User: A phenylalanine on a helix, with the binder gathered around its ring, marks this site on a PIN-like domain-containing protein from Pseudomonadaceae.

The target is: MQTKYALLDLENIQPASLEKFQKEGFSLKVFVGANQPKISVELAQEIQGFGERAQYIRVQESGKNALDFYIAFYMGQLSCKEPSCQIVVISKDTGYDPLLKHMRSIGVKSSRVGTTQAKAPPPASTKATTKKTPTQMSLQERVQFAKKHLIKANKAKPAKLSTLATDLHSKFQKKLTTQAVQALIDELIKQGIVVDNQGSISYQLTP

The starting design, a 71-residue minibinder, is: MDLDDLSEEDLEYLRRNKKMAIFLAVPYLAKKGISFDNFEEFLRLFSQLPEEEQKEVFENFARDILKAKKQ

This is the structural model for those sequences.
Amino acid sequence: MQTKYALLDLENIQPASLEKFQKEGFSLKVFVGANQPKISVELAQEIQGFGERAQYIRVQESGKNALDFYIAFYMGQLSCKEPSCQIVVISKDTGYDPLLKHMRSIGVKSSRVGTTQAKAPPPASTKATTKKTPTQMSLQERVQFAKKHLIKANKAKPAKLSTLATDLHSKFQKKLTTQAVQALIDELIKQGIVVDNQGSISYQLTP
Amino acid sequence: MDLDDLSEEDLEYLRRNKKMAIFLAVPYLAKKGISFDNFEEFLRLFSQLPEEEQKEVFENFARDILKAKKQ
Repeated sequence: MQTKYALLDLENIQPASLEKFQKEGFSLKVFVGANQPKISVELAQEIQGFGERAQYIRVQESGKNALDFYIAFYMGQLSCKEPSCQIVVISKDTGYDPLLKHMRSIGVKSSRVGTTQAKAPPPASTKATTKKTPTQMSLQERVQFAKKHLIKANKAKPAKLSTLATDLHSKFQKKLTTQAVQALIDELIKQGIVVDNQGSISYQLTP
Repeated sequence: MDLDDLSEEDLEYLRRNKKMAIFLAVPYLAKKGISFDNFEEFLRLFSQLPEEEQKEVFENFARDILKAKKQ
């Protein structure tokens, strides 16, 4: 039986919901900083729903970053006592990511979740694929990646094909050949995502 | 580990990733049969190790984190 731990960093997140972790059988550890004297009633009620699987851990030291060192200590302790456990850090602090990557490299199932980024419903497509390098992507995968990038660019979208080519080459980490970038642009035009208007381009980006 | 050869950028990166040093030090104490219940006790017990052993943990941390940065 795999034990699952959610480590909540209250200094860097006010979670929208902990229900997923409760339903999935996680044990919850709530790290409370010395200078964080209050939580909302709604959060307290969610934590109470874990019953005996929830524990408050008060950080006694008032120094900066003391809470994240406590979390790192607990991850080390849990990993030693229960090598097959799963650990999720609930925090907006990306400073945990190098440690979590190391933990995964030594076989500890671990990740970080930032709940202030609302969990948008998954897109209609299934996320069954592992992350691919640019050269491993199919043409259609590259089209979807480019479309997503252009939607995020908002008002900073390239206005000319040459600038678009430079932008996409850089976004694919310069790993695609010039020819592959051109083939991608041709496909974007063919699908109507990019429209060439006599030297200027415009976009037809749907969510 | 040749700490004198580290750039200022590398030293800053190590400082930002001290969490990994704590993570690595926990199994080091456990391997020696030293038990502890909380972080404060852990820190006290780690500080009681010979300086050579404390240095070994720090060198392992520096090697691992700087290797990961360069990849």

How do they meet?

Reply: That ring is the target's Phe73, part of a largely nonpolar helical surface covered mainly by the binder's first two helices. All structures and outcomes here are computed predictions, untested by experiment.

User: Can a variant with histidine in place of the binder's Lys19 out-bind the starting design?

Reply: Yes, it is predicted to. Histidine gives up lysine's salt bridge to the target's Asp68 and its contacts with Gly95 and Tyr96, but stays against Asp68, Phe69 and Ala72 and reaches Leu99. A compact ring may suit this partly greasy spot better. This becomes the working design.

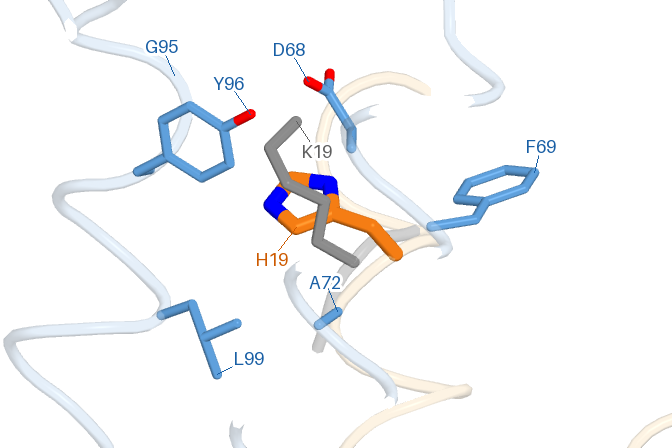
Histidine (orange) in place of Lys19 (gray), with target residues including Asp68, Phe69 and Leu99 in blue. Here and below, any dashes link polar atoms that lie close in one sampled model; the text counts only contacts that most of the models share.

User: Is weaker binding predicted with leucine in place of Phe23?

Reply: Yes, weaker binding is predicted. Phenylalanine nestles among the target's Met75, Gly76, Leu99, His102, Met103 and Ile106. Leucine loses Gly76 and Ile106, probably underfilling the pocket, and the binder's Asp64 slips off His102.

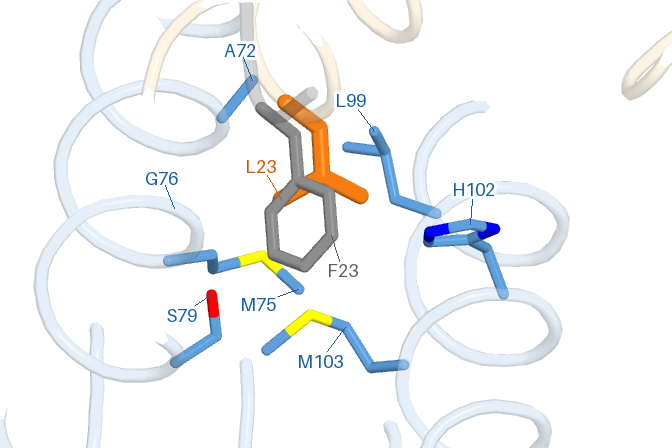
Leucine in place of Phe23, with the target's Met75, Leu99 and Met103.

User: Does threonine in place of Val26 render the binder less effective?

Reply: Yes, far less effective in the predictions. Valine rests against the target's Phe73 and Gly76, whereas threonine touches Gly76 and Gln77 and leaves the ring. Their shapes are similar, so the hydroxyl is the likely problem.

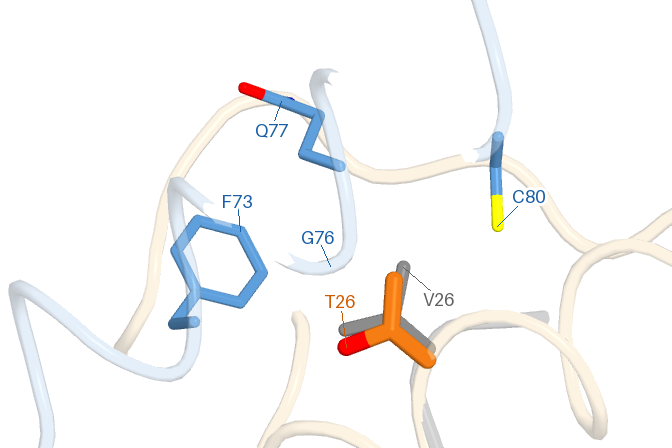
Threonine in place of Val26, with the target's Phe73, Gly76 and Gln77.

User: Can histidine in place of Phe23 beat the working design?

Reply: No, its predicted binding falls far short. It hydrogen-bonds to the backbone of the target's Gly76 but loses Met75, His102 and Ile106. The binder's Asn17 and His19 also lose Pro98 and Leu99, respectively. One hydrogen bond apparently cannot repay burying a smaller, polar ring.

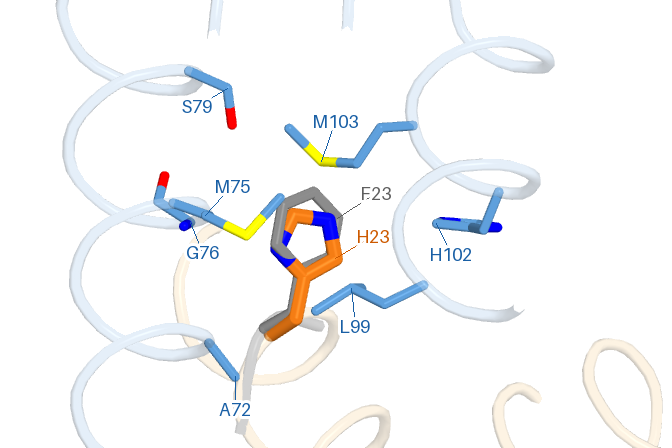
Histidine in place of Phe23, with the target's Gly76, Leu99 and Met103.

User: Would one expect asparagine in place of Val26 to weaken binding?

Reply: Yes, much weaker binding is predicted. The binder cannot be placed reliably, so there are no new contacts to read. As with threonine, a polar group seems unwelcome beside the target's Phe73.

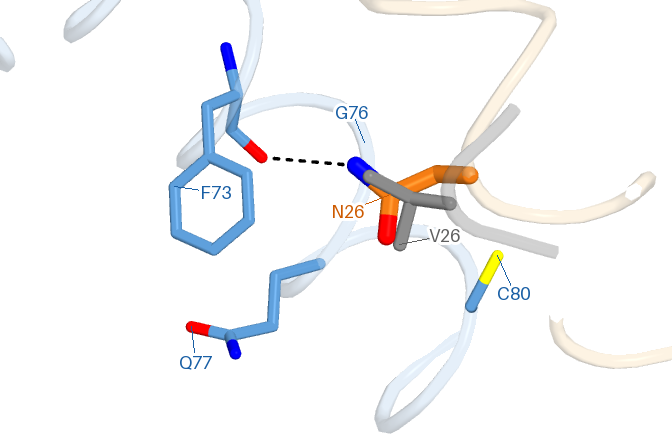
Asparagine in place of Val26, with the target's Phe73 and Gly76.

User: Does arginine in place of Lys31 make the binder less effective?

Reply: No, it is predicted to be about equally effective. Neither side chain holds a lasting contact with the target, so lysine stays.

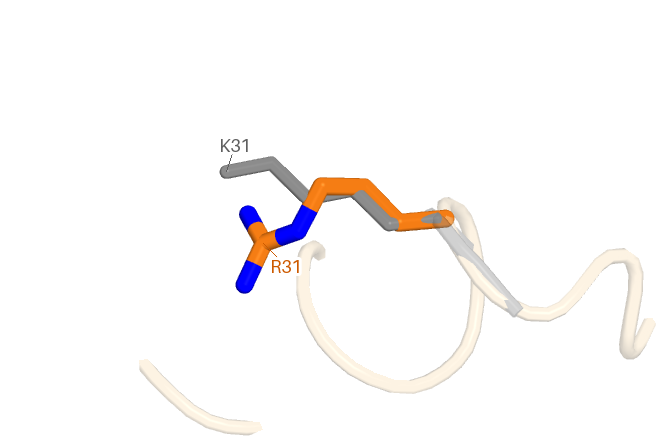
Arginine in place of Lys31, with no target residue near enough to draw.

User: Can the variant with tryptophan in place of Phe39 be expected to bind more tightly?

Reply: No, it falls short in the predictions. Both rings, on the binder's second helix, meet the target's Phe69, Tyr70 and Phe73. Tryptophan adds a hydrogen bond to Glu61, but the binder's Glu40 stops leaning on Tyr70, suggesting that the extra bulk disturbs its neighbor.

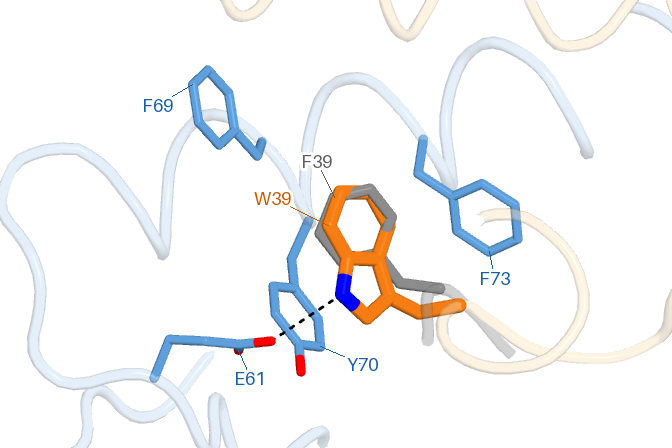
Tryptophan in place of Phe39, with the target's Glu61, Phe69, Tyr70 and Phe73.

User: Would one expect poorer binding with valine in place of Phe36?

Reply: Yes, poorer binding is expected. From a binder loop, phenylalanine reaches the target's Phe73. Valine trades that for a backbone hydrogen bond to Gln77, which seems a poor substitute for ring against ring.

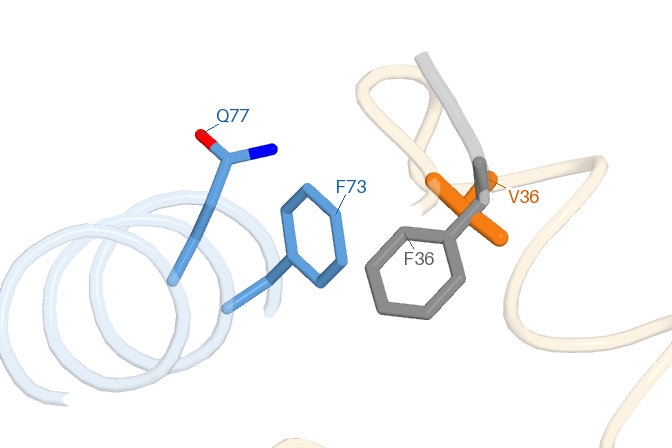
Valine in place of Phe36, with the target's Phe73 and Gln77.

User: Does glutamine in place of Phe23 render the binder less effective?

Reply: Yes, far less, by prediction, and no dependable arrangement of the complex emerges. Together with leucine and histidine, this suggests the pocket needs both size and nonpolar character.

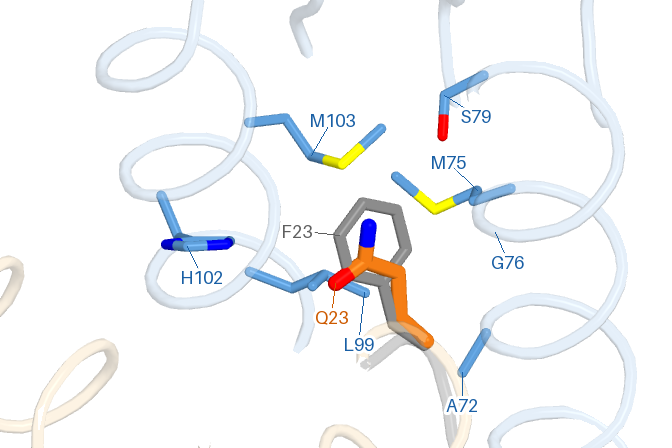
Glutamine in place of Phe23, with the target's Met75, Leu99 and Met103.

User: Can arginine in place of Glu40 out-bind the working design?

Reply: No, modelled binding is weaker. Glutamate lies against the target's Tyr70 and hydrogen-bonds to it, while arginine forms a salt bridge with Glu61 instead. Contacts shift elsewhere too: the binder's Met20 gains Tyr96, but Lys18 loses Phe69 and His19 loses Leu99. The new pairing may pull the binder askew.

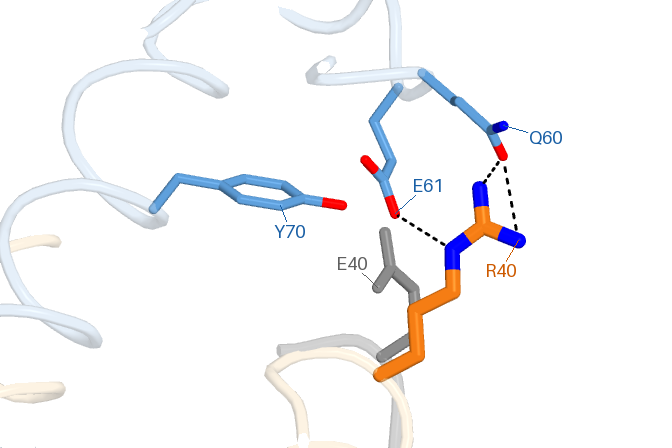
Arginine in place of Glu40, with the target's Glu61 and Tyr70.

User: Would one expect arginine in place of Lys69 to bind less well?

Reply: No, comparable binding is expected. This position on the binder's third helix has no consistent hold on the target either way, and the swap is not kept.

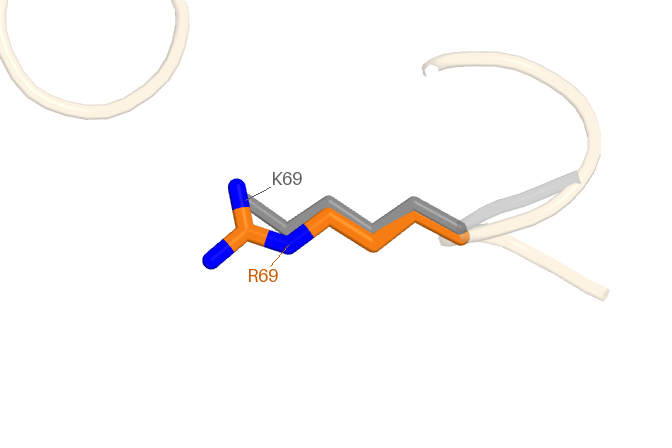
Arginine in place of Lys69, with no target residue in range.

User: Does arginine in place of Pro27 make the binder less effective?

Reply: No, it is predicted to be more effective. Proline touches only the target's Cys80. Arginine keeps that, stretches along Gly76 and Ile106, and hydrogen-bonds to Ser79, so its long stem and polar tip both seem useful. The binder's Ala30 also gains Cys80 and the Phe36 backbone bonds to Gln77, though Glu40 lies less snugly against Tyr70. The swap joins His19 in the working design.

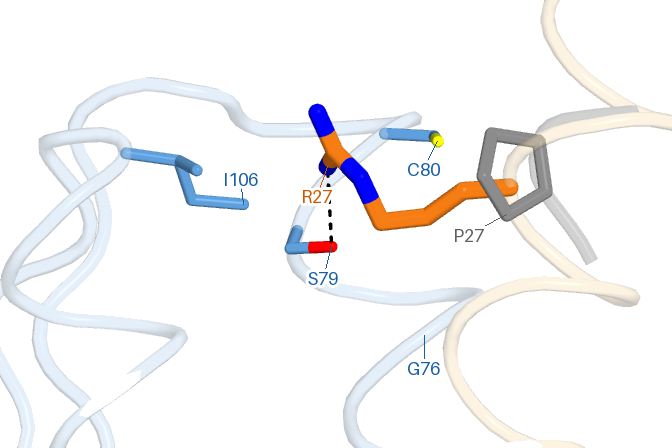
Arginine in place of Pro27, with the target's Gly76, Ser79, Cys80 and Ile106.

User: Can threonine in place of Asn38 improve binding?

Reply: No, the prediction is a tie. Either loop residue only grazes the target's Phe73, so asparagine stays.

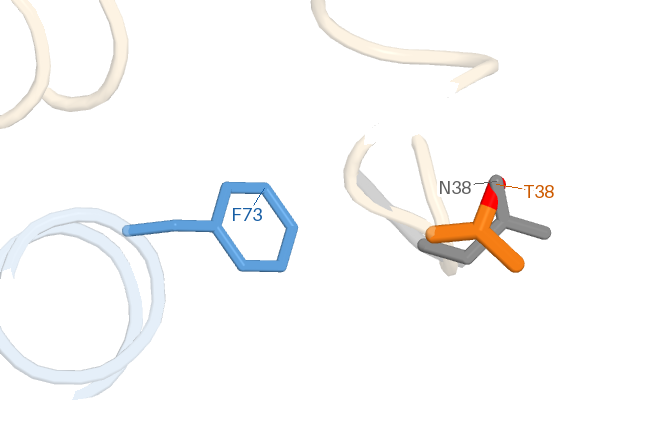
Threonine in place of Asn38, with the target's Phe73.

User: Is weaker binding predicted with isoleucine in place of Asp64?

Reply: No, better binding is predicted, and the working design takes the swap. Both residues merely brush the target's His102, so contacts do not explain the gain. Isoleucine might steady the binder's third helix or remove an awkward charge.

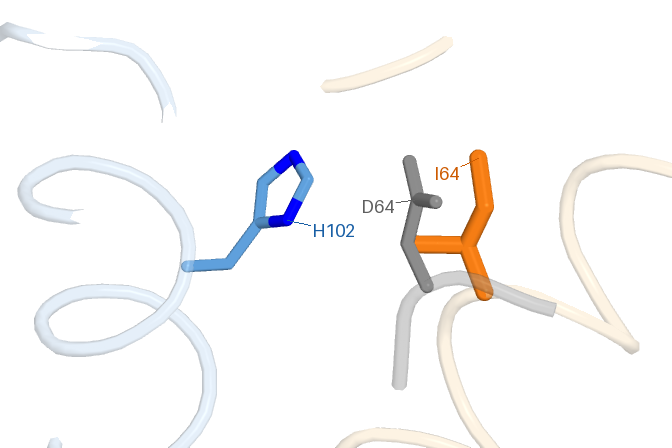
Isoleucine in place of Asp64, with the target's His102.

User: Does valine in place of Ile22 render the binder less effective?

Reply: No, it is about equally effective in the predictions. Both branched, nonpolar side chains reach the target's Phe69, Ala72 and Phe73, so the extra carbon seems dispensable. Isoleucine stays.

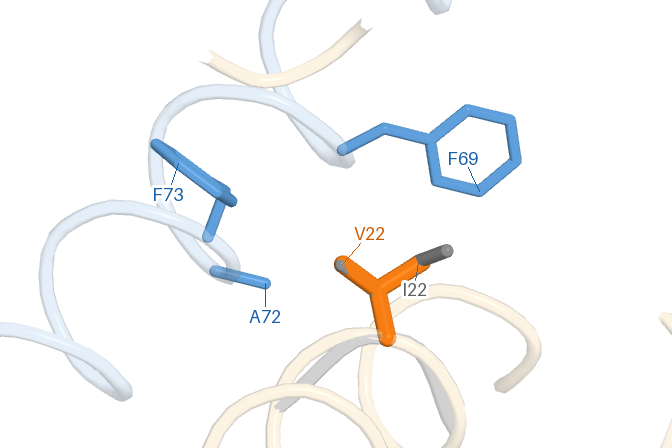
Valine in place of Ile22, with the target's Phe69, Ala72 and Phe73.

User: Can alanine in place of Gln48 out-bind the working design?

Reply: No, predicted binding is level. Neither residue on the second helix steadily engages the target, and glutamine remains.

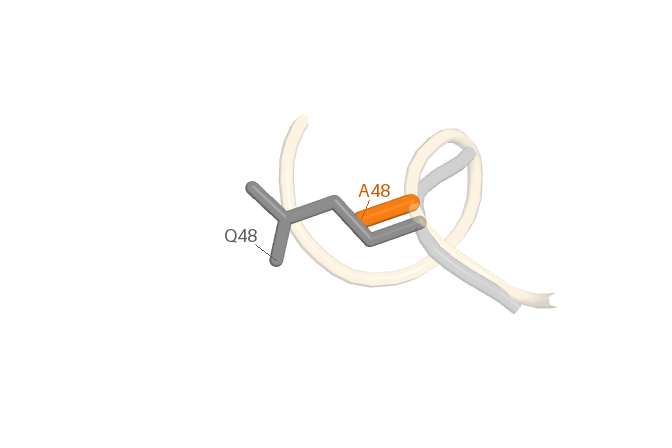
Alanine in place of Gln48, with no target residue nearby.

User: Which design comes out best?

Reply: The one carrying His19, Arg27 and Ile64. It is predicted to bind far better than the start, with a confidently modelled interface.

Its sequence is: MDLDDLSEEDLEYLRRNKHMAIFLAVRYLAKKGISFDNFEEFLRLFSQLPEEEQKEVFENFARIILKAKKQ

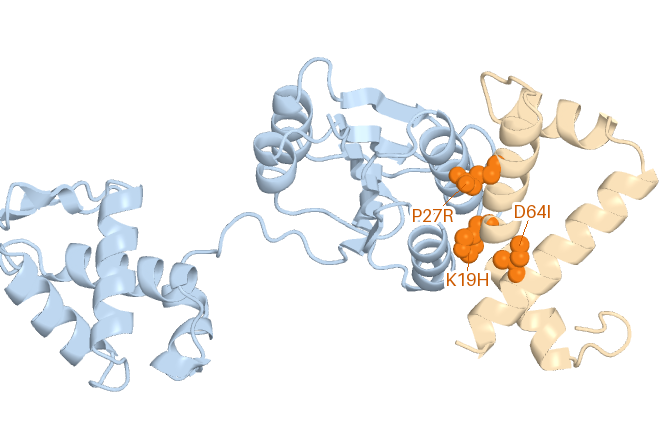
The final complex, with the target pale blue, the binder pale orange and the changed side chains as orange spheres.

User: What does this target want from a binder?

Reply: The predictions favor a nonpolar center. The binder's Phe23 supplies a large aromatic ring for the pocket lined by the target's Met75, Leu99 and Met103. Around the target's Phe73, they favor valine at binder position 26, isoleucine or valine at 22, and phenylalanine at 36 and 39.

At the edges, they favor histidine at 19 near the target's Leu99, arginine at 27 reaching Ser79, and glutamate at 40 bonding to Tyr70. Isoleucine at 64 is preferred for unclear reasons, while positions 31, 38, 48 and 69 tolerate the swaps tried.

They argue against polar residues at 23 or 26, smaller ones at 23 or 36, tryptophan at 39, and trading established contacts for a new hydrogen bond or salt bridge to the target's Glu61.